Client: The target is a mammalian pyrin domain-containing protein: MGITPRNILMNILEDLIEEELKKFKFQLEDPPLKDFGPLPRSQLHSAQPVDLAELLIRHYGVNYAVEVTKAVLEIINQRDLVEKLEQAIEKGKNRSN

The starting minibinder is: MTPEEAFDEAARRMIAEPPPTEADARGIIAALLIRLRARGLTDEEARRNYERFRRRVEEARRQ

This is the structural model for those sequences.
């Protein structure tokens, strides 16, 4: 089981309790601009952490799905998870290189 | 940092180091917009700043 951006995002999102996950999904339902197109609300509503990680990567690209996730986590006051995500990404770069 | 300064920095970085895919380009701006809207950026301000950003990047690509 490799340390990939997808797996890192999944693990971070799994640390959110139900209320926090709902807040996370709510931030994703409103597009930043209408030109960006929203993530599908039905898919977001039913999404498990692995589904969210894949949606984020597909929609925002593997490199910047991490940055979008960090931005949303900051909005919902999950600074500890932002730091954990940053540390996991840095460790992944070291192992991949 | 003001919204205008943030978008100017994003434009400079995207021009200097173009993202490899359209999805990556969307991710850069989405992360910025999500943070700025959380701090009170209005729909109109977001649209204005994004349009300026897009024109700047497109103009640089024509060079």

Where do they meet?

Consultant: Binder helix 2 lies across target Pro32, Leu33, Phe36, Tyr60 and the helical stretch from Tyr64 to Ile75, while binder helix 3 reaches Leu33 and Phe36. Every structure and binding outcome here is computed, not measured. Each mutant is compared with the template, the best design so far.

Client: Is Glu51Gln likely to make the binder stickier?

Consultant: No, likely unchanged. Neither side chain at this helix 3 position holds a lasting target contact, so removing the charge seems to matter little.

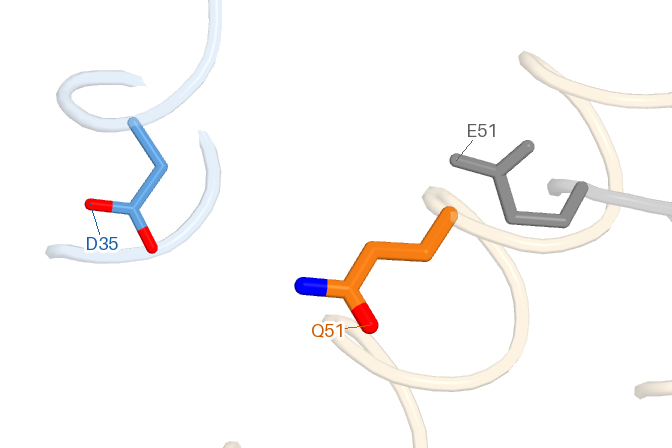
Glu51Gln near target Asp35, with the old side chain gray, the new one orange and target residues blue. Here and below, any dashes link polar atoms that lie close in one sampled model; the description keeps to bonds found in a majority of the models.

Client: How would you classify the effect of Ile28Leu with Arg35Val on binding?

Consultant: Predicted unchanged. On helix 2, leucine rests against target Tyr64 as isoleucine does. Valine keeps arginine's contact with target Ala71 but cannot form its salt bridge to Glu74. The swaps could be harmless or could offset each other.

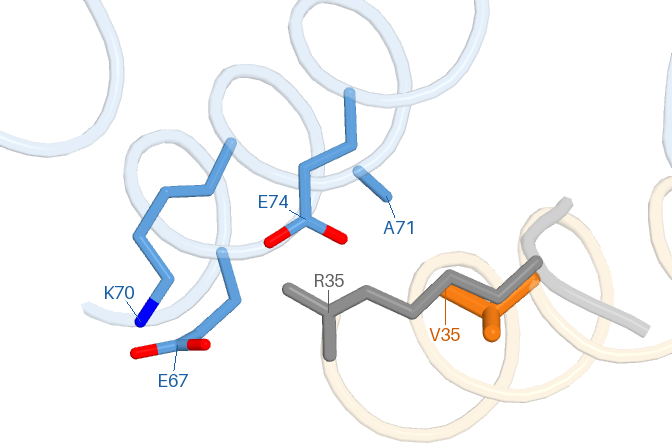
Arg35Val beside target Glu67, Lys70, Ala71 and Glu74.

Client: What happens to affinity with Asp24Val, Gly27Trp and Ile28Trp?

Consultant: Predicted affinity falls, and the mutant has no reliable docking position. In the template, Asp24 and Ile28 touch target Tyr64, and Gly27 sits close to Tyr60, Tyr64 and Val68. Two tryptophans may overcrowd this part of helix 2, though no single swap can be blamed.

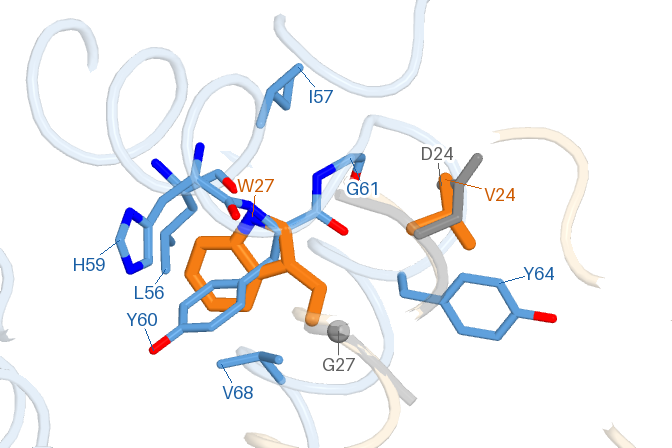
Gly27Trp and Asp24Val laid onto the template's pose, near target Tyr60, Tyr64 and Val68.

Client: Is Ile28Leu with Arg35Tyr enhancing, neutral or detrimental?

Consultant: Neutral, as modelled. Leucine still meets target Tyr64, but tyrosine keeps neither arginine's Ala71 contact nor its Glu74 salt bridge. The starting design remains the template.

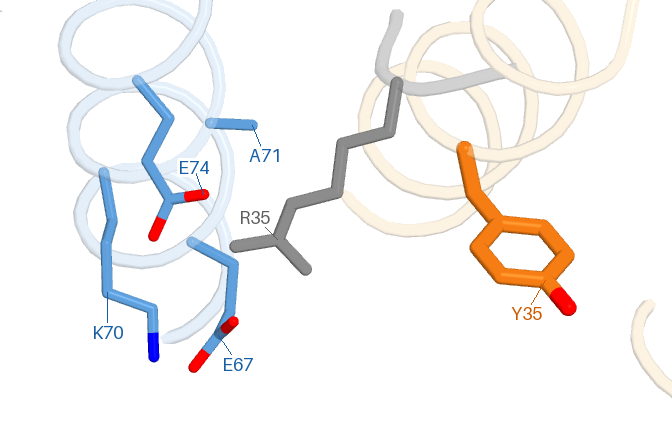
Arg35Tyr beside target Glu67, Lys70, Ala71 and Glu74.

Client: Any binding penalty from Ile28Leu alone?

Consultant: None; it's a predicted bonus, and this becomes the template. Both residues lie against target Tyr64, but leucine branches farther from the backbone, which suits a helix and may fit the ring better. Binder Arg37 also gains a salt bridge to target Asp30. By inference, replacing Arg35 cancels this benefit in the earlier pairs.

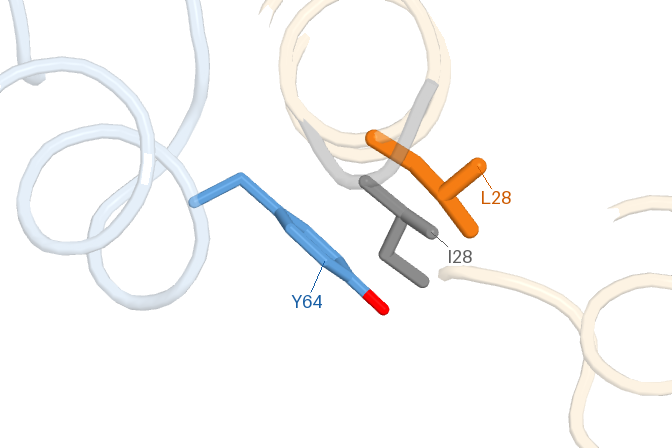
Ile28Leu against target Tyr64.

Client: How do Ala23Gly and Asp24Arg alter the interaction?

Consultant: The predicted interaction is diminished, with no dependable placement on the target. In the template, Ala23 leans on target Tyr60, and Asp24 only skims the stretch from Tyr60 to Tyr64. Glycine removes a methyl group and may loosen the start of helix 2, while arginine may be too long here.

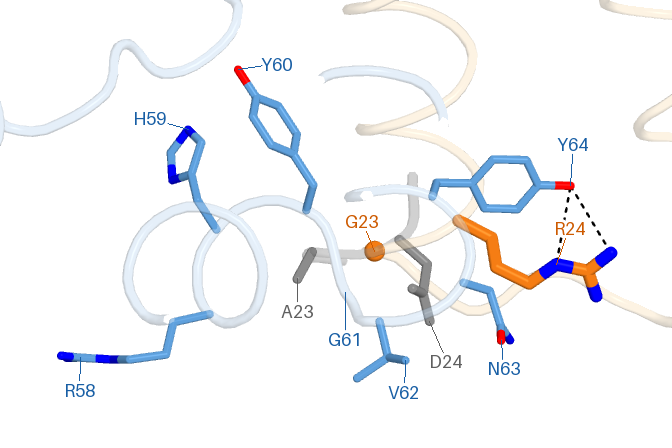
Ala23Gly and Asp24Arg beside target residues Arg58 through Tyr64.

Client: Are Asp24Val and Asp43Pro likely to make it stickier?

Consultant: Yes, likely stickier, and both carry forward. Each aspartate only grazes the target, whereas Val24 settles against Tyr64 and Pro43, on helix 3, against Pro32. Nonpolar side chains plausibly suit these rings better than charges do, but the credit cannot be divided.

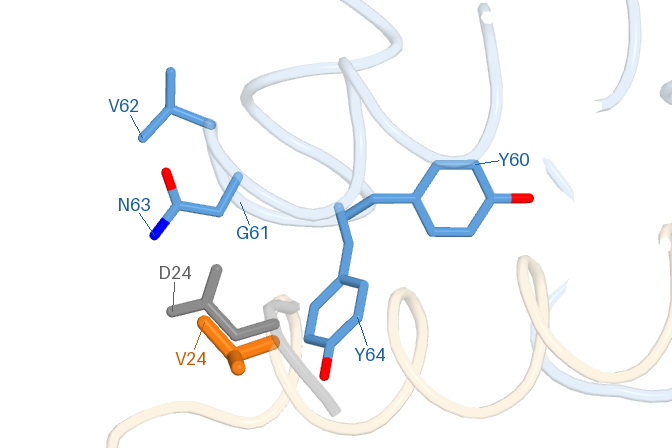
Asp24Val beside target residues Tyr60 through Tyr64.

Client: Does Arg37Lys leave binding increased, decreased or unchanged?

Consultant: Increased, by prediction, so it joins the template. Arginine at this helix 2 position forms a salt bridge with target Asp30. Lysine keeps that, adds hydrogen bonds to Gln27 and the Pro31 backbone, and lies along Pro32. Its compact charged tip apparently fits where arginine's broad, flat one does not.

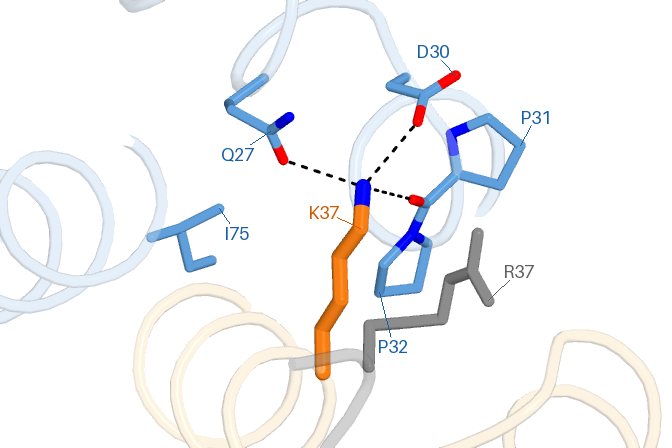
Arg37Lys among target Gln27, Asp30, Pro31, Pro32 and Ile75.

Client: What happens to affinity when Arg26Leu and Leu33Phe are introduced?

Consultant: Predicted affinity falls sharply. On helix 2, Leu26 touches target Phe36 and Tyr60 but cannot make arginine's hydrogen bond to the His59 backbone. Phe33 keeps leucine's contacts with target Pro32 and Phe36 and adds target Leu33, yet binder Lys37 slips off Pro32. The lost bond, the larger ring or both may be responsible.

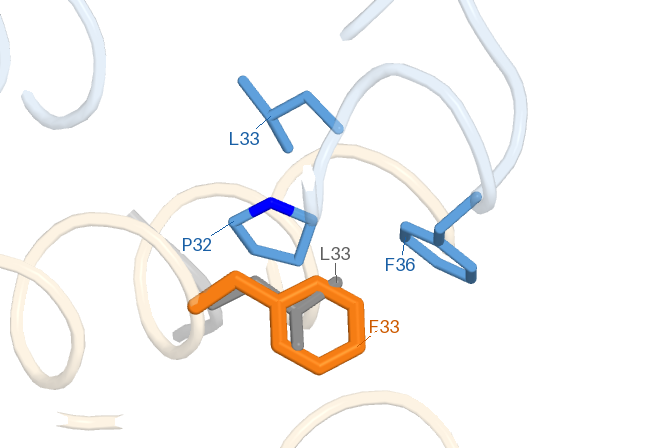
Leu33Phe beside target Pro32, Leu33 and Phe36.

Client: How would you classify Ala23Tyr, Leu28Ile and Ala31Asn together?

Consultant: Strongly detrimental to predicted affinity. Position 23 still meets target His59, and positions 28 and 31 still meet Tyr64, though binder Ile34 loses target Val68. Those contacts explain little. Undoing the leucine probably costs something, and the alanine sites may not welcome bulkier, more polar groups.

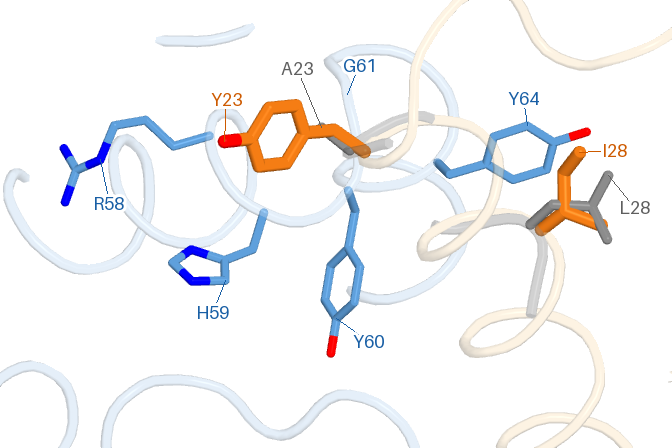
Ala23Tyr and Leu28Ile near target His59, Tyr60 and Tyr64.

Client: Any binding penalty from Tyr50Lys?

Consultant: Yes, a predicted penalty. Both side chains reach from helix 3 to target Phe36, but a flexible, charged chain is probably a poorer partner for that ring than another aromatic. Binder Arg47 loses its Phe36 contact too.

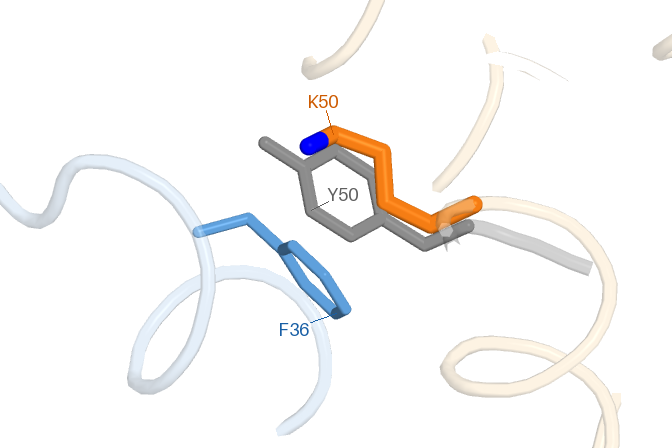
Tyr50Lys against target Phe36.

Client: How does Arg54Lys alter the interaction?

Consultant: It leaves the modelled interaction essentially unaltered. The swap keeps the charge at a helix 3 position where neither residue steadily engages the target.

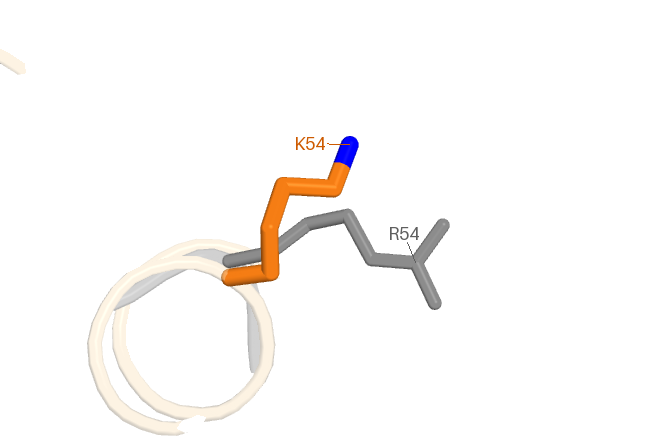
Arg54Lys, with no target residue near enough to be drawn.

Client: Is Leu28Met likely to make the binder stickier?

Consultant: No, likely unchanged, so leucine stays. Methionine covers target Tyr64 too. Like leucine, and unlike isoleucine, it has no branch beside the backbone, which may be what this position prefers.

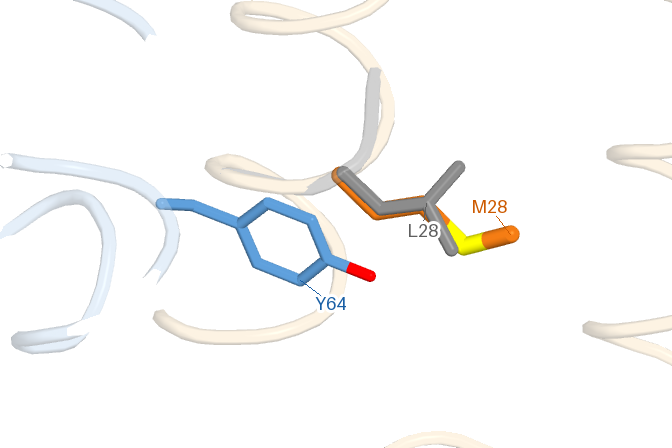
Leu28Met against target Tyr64.

Client: How would you classify binding with Arg13Ala, Ile29Leu and Glu51Asp?

Consultant: Predicted to be increased, and all three enter the template. Alanine on helix 1 gives up arginine's faint touch on target Tyr64, position 29 on helix 2 only brushes Phe36 either way, and position 51 stays out of steady contact. The contacts don't explain the gain; alanine and leucine might stabilize the binder's helices.

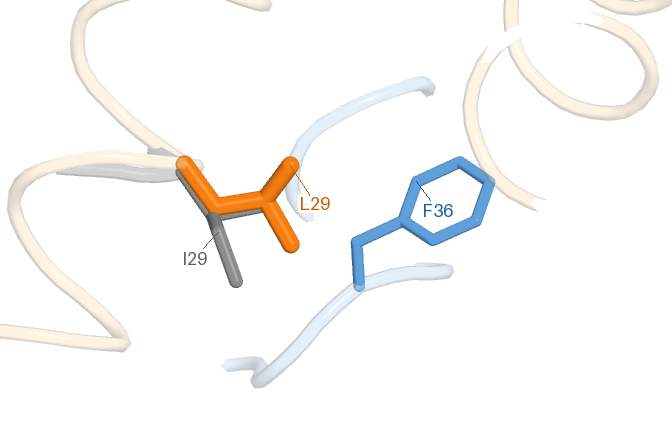
Ile29Leu near target Phe36.

Client: What happens to affinity with Ala23Gly and Tyr50Arg?

Consultant: Computed affinity drops steeply. Glycine, like alanine here, only skirts target His59 through Gly61. Arginine still reaches Phe36, while binder Ala31 loses Tyr64. As with lysine, trading the aromatic ring for a charge probably hurts, and glycine may add to that by weakening helix 2.

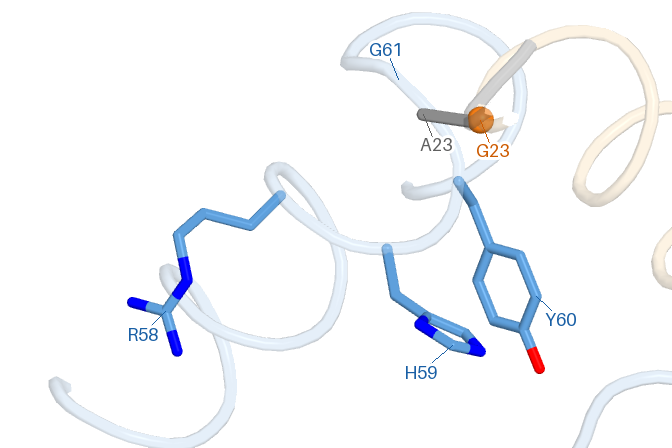
Ala23Gly near target Arg58, His59, Tyr60 and Gly61.

Client: Are Leu28Ile, Lys37Arg and Asp51Glu enhancing, neutral or detrimental?

Consultant: Markedly detrimental, by prediction. Isoleucine still touches target Tyr64, and position 51 still has no steady partner. Arginine keeps the Asp30 salt bridge but loses lysine's links to Gln27, Pro31 and Pro32. The first two swaps reverse changes that each help alone, making them the likely causes.

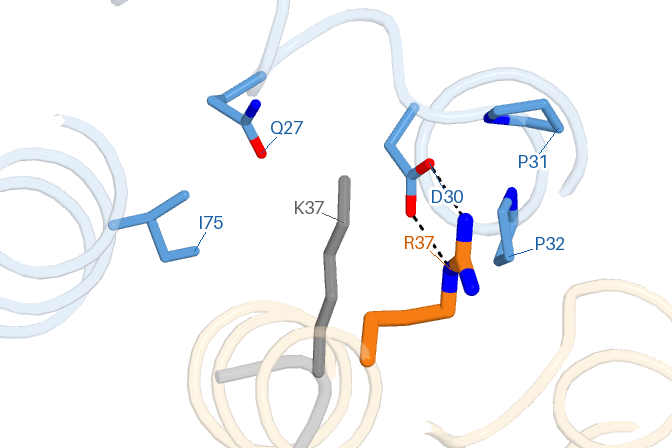
Lys37Arg among target Gln27, Asp30, Pro31, Pro32 and Ile75.

Client: Which design comes out best overall?

Consultant: The template carrying Arg13Ala, Asp24Val, Ile28Leu, Ile29Leu, Arg37Lys, Asp43Pro and Glu51Asp. It is predicted to bind far better than the start, with a confidently modelled interface. Its sequence is: MTPEEAFDEAARAMIAEPPPTEAVARGLLAALLIRLKARGLTPEEARRNYDRFRRRVEEARRQ

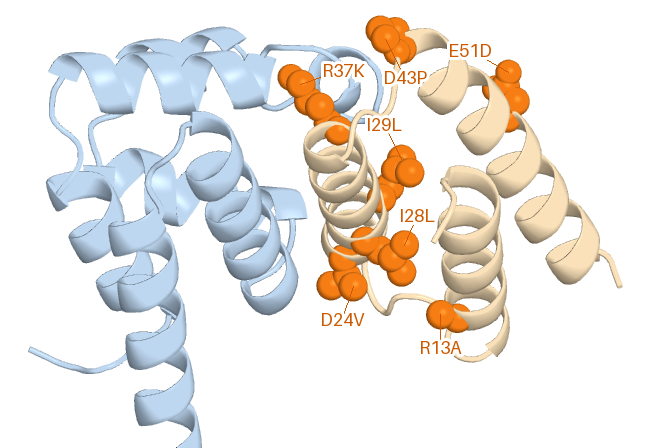
The final complex, with the target pale blue, the binder pale orange and side chains that differ from the start as orange spheres.

Client: So what does this target want from a binder?

Consultant: The predictions favor a mostly nonpolar helix 2 face with well-placed polar anchors. Target Tyr64 takes binder Val24, Ala31 and leucine or methionine at 28. Binder Leu33 covers target Pro32 and Phe36, and Ile34 sits among target Leu33, Ala71, Val72 and Ile75. Lysine at 37 ties into target Gln27, Asp30 and Pro31, Arg26 bonds to the target His59 backbone, and aromatic Tyr50 on helix 3 partners target Phe36. Binder positions 51 and 54 appear tolerant of conservative swaps.

They disfavor isoleucine at 28, arginine at 37 and a positive charge at 50, and they hint that Arg35 is worth keeping. On weaker evidence, from combined swaps, avoid glycine at 23, arginine at 24, leucine at 26, tryptophan at 27 or 28, and extra bulk at 23, 31 or 33.